The target is a bacterial EndoU nuclease domain-containing protein from Cyanobacteriota, and the sequence shown may be just one domain of it.

Target sequence: MPDQIFRGRGAKGFNWEHIIERHAPEGSVAQQRLRDNPDYIVAIFENMTENQIKGCVQRAWKNRERVDTQEDLITEVIRMKYRGSDRETGYTLEMWQNQSTGIVETAYPIAK

The starting design is a minibinder of 87 residues: DDDYDDEYEDIYERGLEIFERDPSEAVYYFHRQMKGRPDYQRAKDRFIRRLMRRRGWSRRRFRRNPRETRRRLDRWFEDHLYGGIYR

Predicted structure:
């Protein structure tokens, strides 16, 4: 199958299941990582519902700047890394888009 | 009856199952299982080799630049573990 590159200006979509499971306060993976490393709290959308998190991510995505592009050595997936801020929550997010699909696969806070 | 190799085989197999869904979670799982054990590095090398075989990497890639390949694989593992790549 030939490689495809998503060529739109925005996102084809967002992997909300991944984002919520890893970065919402109630996410099962988020809870496991917090138990192992309290510093993971930086990457958690504190005191936010799922709908609030989605709004935060979409606003930060609108303000995005590309800061890196990485190819995974083993899977060979290429991802663009973006940073963007959400003025309503005060969060600065790091966000990763799969180059082939155009899907934003994850998004999480790096600062507030 | 159990050798440490038998115990580690279960870790490798479970890590491979996770890898199909999420490579960073597979690395994190392996780390949690093996952290603090004296043969961590040897087990890590075995686990990475299994991940590569799962993706169809051939031994010929390793022959051309084995030291550099080893360095890149170690970096790959650390990036997934410590968040130097996406979370």

The site on the target includes helical residues His18, Arg22, Arg33 and Asp36, a loop of Leu73, Ile74 and Thr75, and strand residues Asp72, Trp96, Thr106 and Tyr108. All structures and binding changes here are computed, and none has been checked by measurement. Each round edits the best design so far, called the reference, and is compared with it.

## Round 1: Tyr76

Problem: Binder Trp76, in helix 5, hydrogen-bonds to target Asp72 and rests against it, Leu73 and Ile74. Is Trp76Tyr bad news for binding?

Solution: Yes, predicted binding suffers badly, and the edit is dropped. Tyrosine keeps its hold on Asp72 but loses Leu73 and Ile74, while binder Phe19 leaves target Thr75. A single ring probably cannot cover this nonpolar loop as tryptophan does.

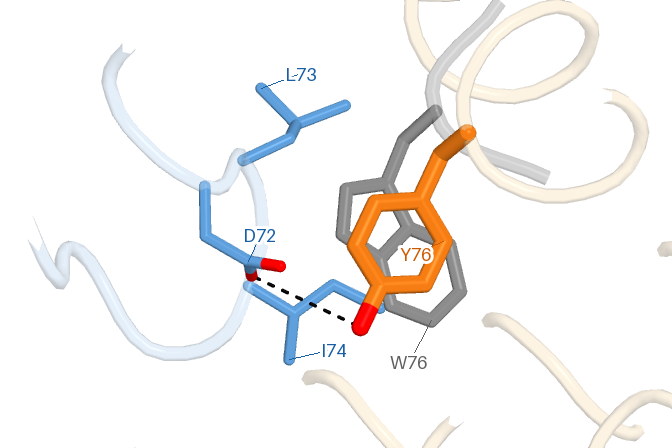
Trp76Tyr beside target Asp72, Leu73 and Ile74, with the old side chain gray, the new one orange and target residues blue. Each close-up shows one of several predicted models, with close polar atoms joined by dashes; the discussion ignores those that don't recur across predictions.

## Round 2: Ala87

Problem: The binder's last residue, Arg87, lies against target Tyr108 and hydrogen-bonds through its backbone to His18 and Arg22. Does Arg87Ala damage the interface?

Solution: No, predicted binding holds about level, and the reference stays. Alanine retains only the backbone bond to Arg22, suggesting that the long side chain contributes little in this design.

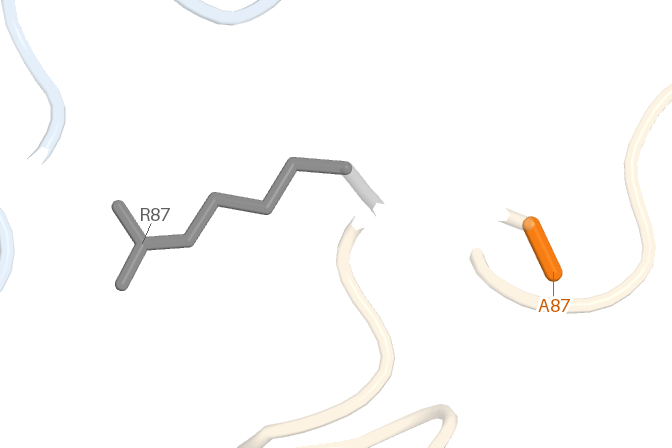
Arg87Ala, with the old binder laid onto the new pose and no target residue close enough to draw.

## Round 3: Asn24 and Ile25

Problem: In binder helix 2, Ser24 grazes target Arg33, and Glu25 forms salt bridges with Arg22 and Arg33. Is Ser24Asn + Glu25Ile beneficial, detrimental or neutral?

Solution: Strongly detrimental, by prediction, so both are dropped. The binder cannot be placed reliably. Removing an acid that pairs with two arginines is the likelier cause, though neither edit is tested alone.

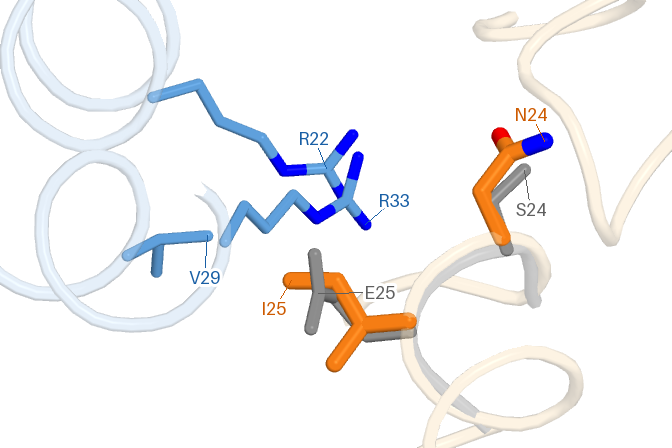
Ser24Asn + Glu25Ile, laid onto the earlier pose near target Arg22, Val29 and Arg33.

## Round 4: Glu87

Problem: Binder Arg87 meets target Tyr108 and makes backbone bonds to His18 and Arg22. Does Arg87Glu spell trouble?

Solution: Yes, modelled binding falls sharply, and arginine stays. Only the backbone bond to His18 survives. Since alanine is tolerated, the added negative charge is a better suspect than the missing arginine, perhaps because target Glu105 lies nearby.

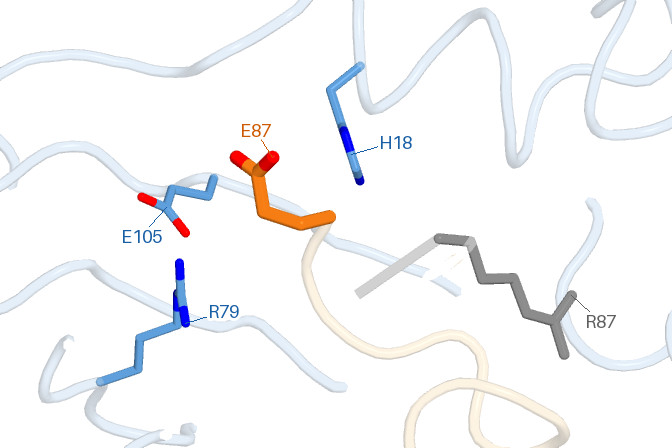
Arg87Glu near target His18, Arg79 and Glu105, with the old binder laid onto the new pose.

## Round 5: Phe28

Problem: Binder Tyr28, in helix 2, leans on target Arg33 and Asp36 and hydrogen-bonds to the latter. Would Tyr28Phe harm the interface?

Solution: No, binding is expected to stay much the same, and the reference stands. The ring still meets Arg33 but leaves Asp36, as does binder Arg32's salt bridge. Binder Ile85 gains a backbone bond to target Trp96, which may compensate. The hydroxyl appears dispensable.

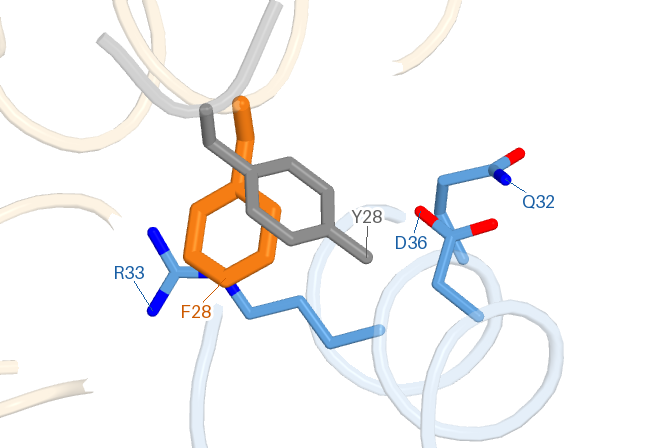
Tyr28Phe beside target Gln32, Arg33 and Asp36.

## Round 6: Asn22 and Glu32

Problem: Binder Asp22, in a loop, forms a salt bridge with target Arg22, and binder Arg32, in helix 2, forms one with target Asp36. Which label fits Asp22Asn + Arg32Glu: beneficial, detrimental or neutral?

Solution: Detrimental in the prediction, so neither is kept. Asn22 finds no steady partner, Glu32 puts a like charge beside Asp36, and binder Tyr28 slips off target Arg33. New contacts from binder Ile85 and Tyr86 apparently cannot offset two spoiled charge pairs, whose separate costs are unknown.

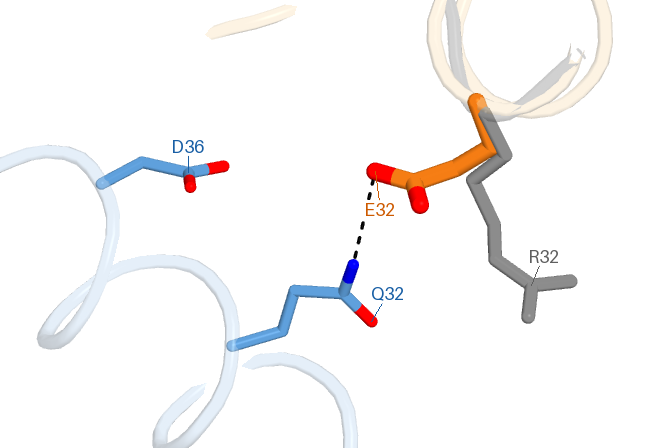
Arg32Glu near target Gln32 and Asp36, with the old binder laid onto the new pose.

## Round 7: Lys32 and Ile86

Problem: Binder Arg32 pairs with target Asp36, while Tyr86, ending helix 5, sits against target Arg79, Trp96 and Thr106. Is Arg32Lys + Tyr86Ile bad news?

Solution: No, predicted binding rises, and this becomes the reference. Lysine preserves the salt bridge. Ile86 settles against target Tyr108 with a backbone bond to His23, and binder Arg87 now reaches Trp96 and Thr106. A better-seated tail may explain the gain, but the two edits share the credit.

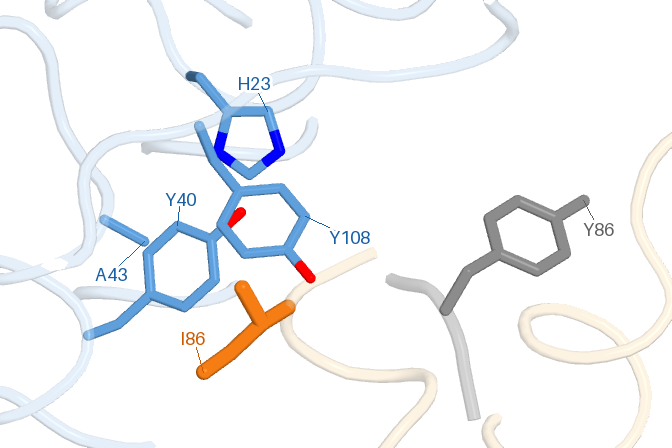
Tyr86Ile among target His23, Tyr40, Ala43 and Tyr108, with the old binder laid onto the new pose.

## Round 8: Ile73

Problem: The binder's own Leu73, in helix 5, nestles against the target's Leu73 and Ile74. Does Leu73Ile in the binder weaken the interface?

Solution: No, computed binding is about unchanged, and leucine stays. Isoleucine only brushes target Leu73. Neighboring binder residues, including Trp76, may cover the loop well enough to absorb the loss.

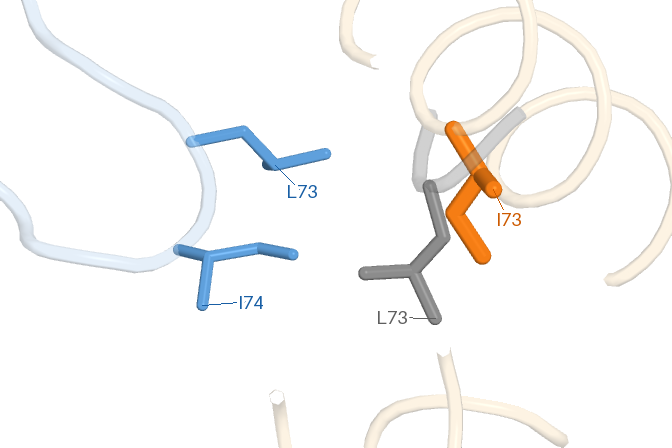
Binder Leu73Ile facing target Leu73 and Ile74.

## Round 9: Met72 and Lys87

Problem: Binder Arg72, in helix 5, lies along target Leu73. Binder Arg87 contacts target Trp96 and Tyr108, with backbone bonds to His18 and Thr106. Would you call Arg72Met + Arg87Lys beneficial, detrimental or neutral?

Solution: Detrimental, as modelled, and both are discarded. Methionine still meets Leu73. Lysine keeps Tyr108 but loses Trp96, and its backbone bonds switch to Arg22 and His23. The rearranged tail may favor arginine's flat end group, though Met72 could also be responsible.

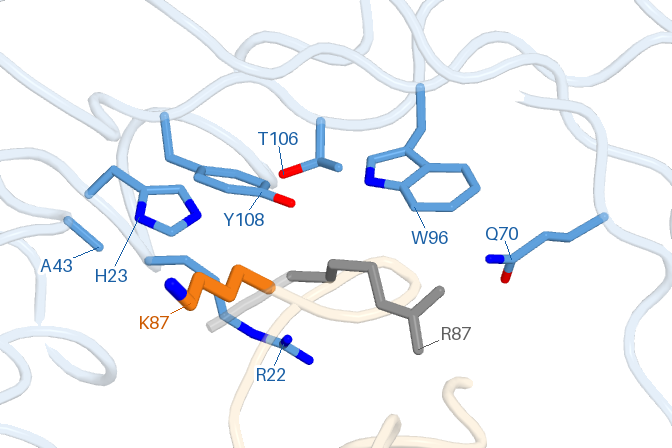
Arg87Lys among target Arg22, His23, Trp96, Thr106 and Tyr108.

## Round 10: His76 and Asp84

Problem: Binder Trp76 spans target Asp72, Leu73 and Ile74, and Gly84, later in helix 5, makes a backbone bond to target Arg22. Will binding suffer from Trp76His + Gly84Asp?

Solution: Yes, it is predicted to suffer greatly, so the reference stays. No dependable pose emerges. Histidine probably covers too little of the loop, as with tyrosine, and replacing glycine may also crowd the tail.

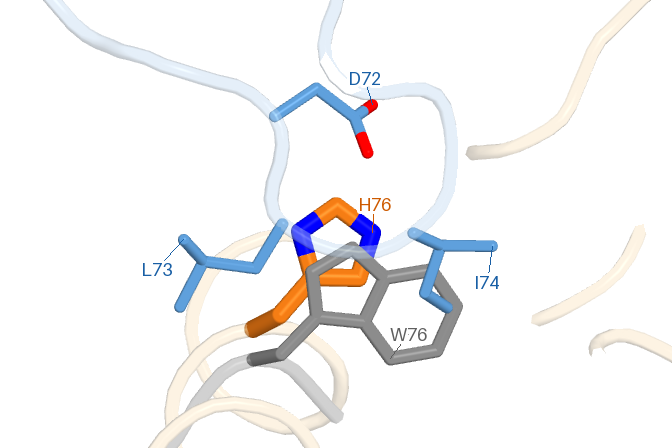
Trp76His beside target Asp72, Leu73 and Ile74.

## Round 11: Val86 and Glu87

Problem: Binder Ile86 and Arg87 both touch target Tyr108, Arg87 also meets Trp96, and their backbones bond to His23, His18 and Thr106. Does Ile86Val + Arg87Glu damage the interface?

Solution: Yes, expected binding drops steeply, and the pair is rejected. The binder's placement becomes uncertain. Glutamate alone is costly in round 4 and may suffice here, leaving valine's share unclear.

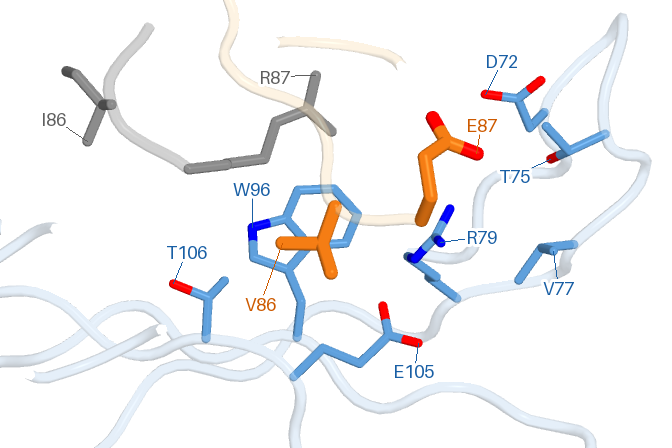
Ile86Val + Arg87Glu, laid onto the earlier pose near target Asp72, Arg79, Trp96 and Glu105.

## Round 12: Glu57 and Asp87

Problem: Binder Trp57, in a loop, covers target Leu73 and Ile74 and hydrogen-bonds to the Ile74 backbone. Binder Arg87 rests on target Trp96 and Tyr108. Pick a label for Trp57Glu + Arg87Asp: beneficial, detrimental or neutral.

Solution: Severely detrimental, by computation, so neither carries forward. There is no trustworthy pose to inspect. Either edit could be responsible, since one offers a charge to a nonpolar loop and the other again puts an acid at position 87.

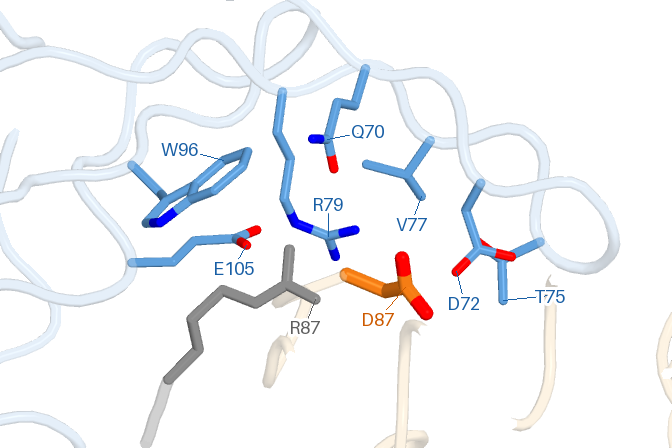
Arg87Asp, laid onto the earlier pose near target Asp72, Arg79, Trp96 and Glu105.

## Round 13: Phe57 and Val86

Problem: Binder Trp57 grips target Leu73 and Ile74, while Ile86 touches target Tyr108 and makes a backbone bond to His23. Is Trp57Phe + Ile86Val bad for binding?

Solution: Yes, predicted binding is far weaker, and both are dropped. Phenylalanine lacks tryptophan's hydrogen-bonding NH and only skims Leu73. Valine leaves Tyr108, and its backbone bonds to Arg22 instead. Both smaller side chains may fall short, despite a new contact between binder Lys32 and target Asp36.

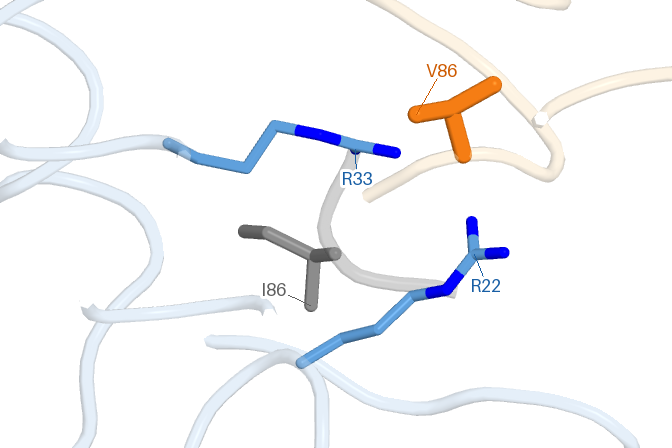
Ile86Val near target Arg22 and Arg33, with the old binder laid onto the new pose.

## Round 14: Met19 and Leu76

Problem: Binder Phe19, in helix 1, presses on target Thr75, and Trp76 holds target Asp72, Leu73 and Ile74. Would Phe19Met + Trp76Leu hurt the interface?

Solution: Yes, modelled binding declines heavily, and the reference stands. The pose is too uncertain to read. Leucine offers neither tryptophan's broad face nor its hydrogen bond, a plausible cause, though Met19 may contribute.

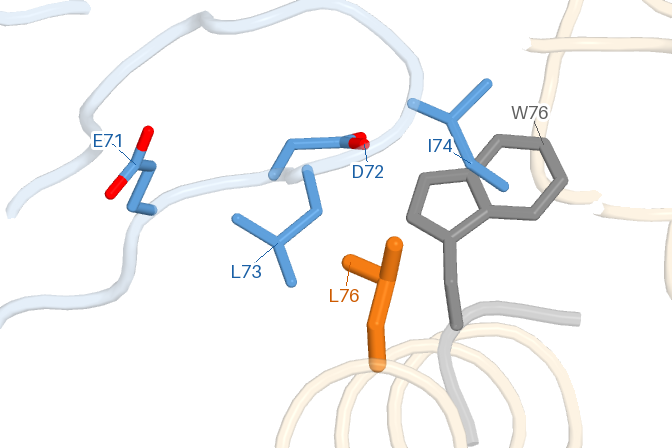
Trp76Leu beside target Glu71, Asp72, Leu73 and Ile74.

## Round 15: Ser85

Problem: Binder Ile85, in helix 5, touches target Tyr40 and makes backbone bonds to Arg22 and Arg33. Is Ile85Ser beneficial, detrimental or neutral?

Solution: Beneficial, by prediction, and it becomes the reference. Serine keeps both bonds and lies against Arg33, while binder Ile86 now contacts Tyr40. A small polar side chain probably suits the neighboring arginines and leaves room for Ile86.

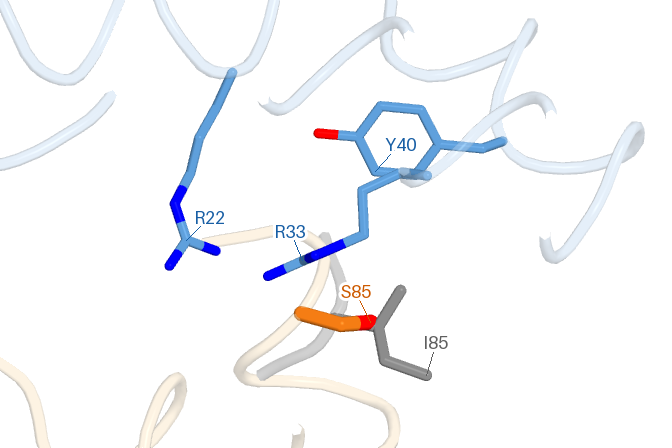
Ile85Ser among target Arg22, Arg33 and Tyr40.

## Round 16: Tyr86 and His87

Problem: Binder Ile86 touches target Tyr40 and Tyr108, and binder Arg87 touches Trp96 and Tyr108. Does Ile86Tyr + Arg87His spell trouble?

Solution: Yes, computed binding weakens, so neither is kept. Tyrosine turns to target Arg79, Trp96, Glu105 and Thr106. Histidine keeps Tyr108 and adds backbone bonds to Arg22 and His23, but binder Ser85 loses its bonds to Arg22 and Arg33. The new contacts seem not to repay this disruption, which cannot be assigned to either edit.

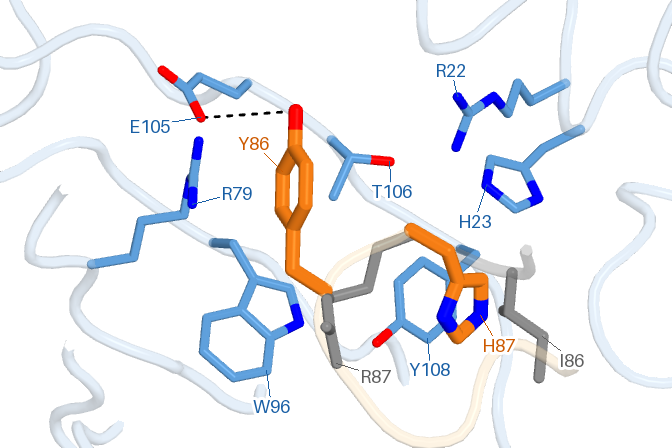
Ile86Tyr + Arg87His among target Arg22, His23, Arg79, Trp96, Glu105, Thr106 and Tyr108.

## Round 17: Glu3

Problem: Binder Asp3, in the opening loop, has no lasting contact with the target. Does Asp3Glu damage the interface?

Solution: No, binding is expected to hold, and the reference stays. Glutamate finds no steady partner either, so this swap of acids probably goes unnoticed by the target.

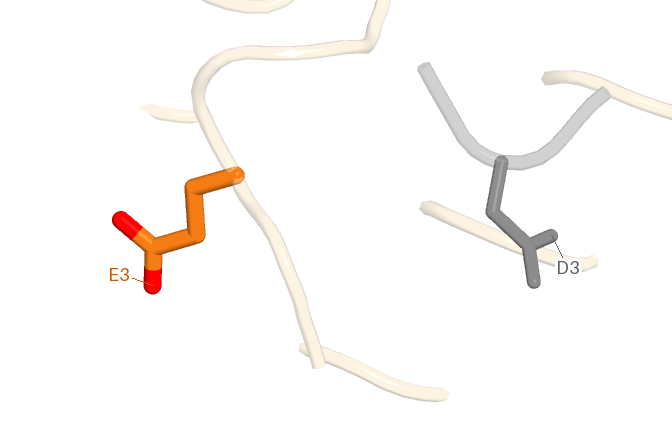
Asp3Glu, with the old binder laid onto the new pose and no target residue close enough to draw.

## Round 18: Gln62

Problem: Binder Phe62, in helix 4, just brushes target Leu73. Which describes Phe62Gln: beneficial, detrimental or neutral?

Solution: Neutral in the prediction, and it is not kept. Glutamine makes no steady contact, while binder Trp57 gains target Leu73 and loses Glu76. Position 62 appears peripheral.

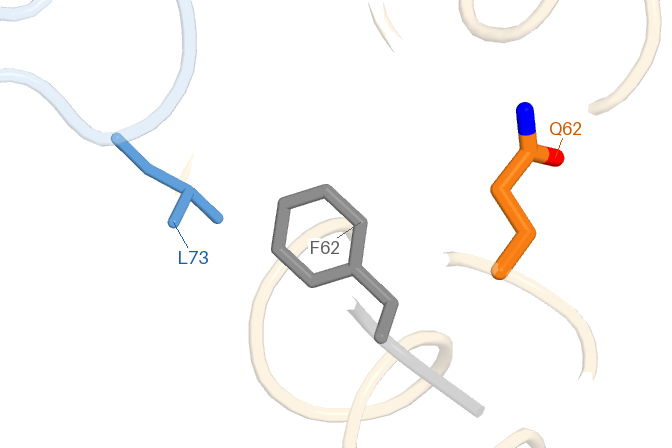
Phe62Gln near target Leu73.

## What the target wants

The best design carries Arg32Lys + Ile85Ser + Tyr86Ile. It is predicted to bind far better than the start, with a confidently modelled interface.

Final sequence: DDDYDDEYEDIYERGLEIFERDPSEAVYYFHKQMKGRPDYQRAKDRFIRRLMRRRGWSRRRFRRNPRETRRRLDRWFEDHLYGGSIR

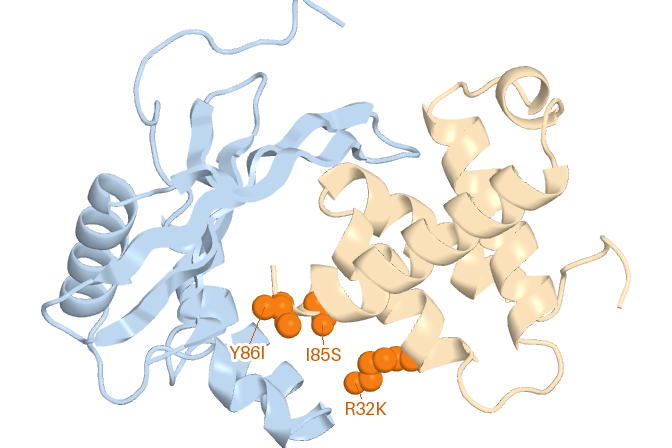
The final complex, with the target pale blue, the binder pale orange and the changed side chains as orange spheres.

At the target's Asp72 to Thr75 stretch, the predictions favor broad aromatic side chains that also donate hydrogen bonds. Keep binder Trp76 and probably Trp57, although the latter is only replaced alongside other edits. Binder Phe19, Met52 and Leu73 supply the surrounding nonpolar contact.

At the target's charged helical surface, they favor complementary charges: binder Asp22 and Glu25 facing Arg22 and Arg33, and a positive residue at binder position 32 facing Asp36. Binder position 28 accepts tyrosine or phenylalanine.

In the binder's tail, they favor Gly84, a small polar Ser85, Ile86 against target Tyr40 and Tyr108, and Arg87 against Trp96 and Tyr108, with the backbone free to hydrogen-bond. The clearest things to avoid are a smaller side chain at binder position 76 and an acid at position 87.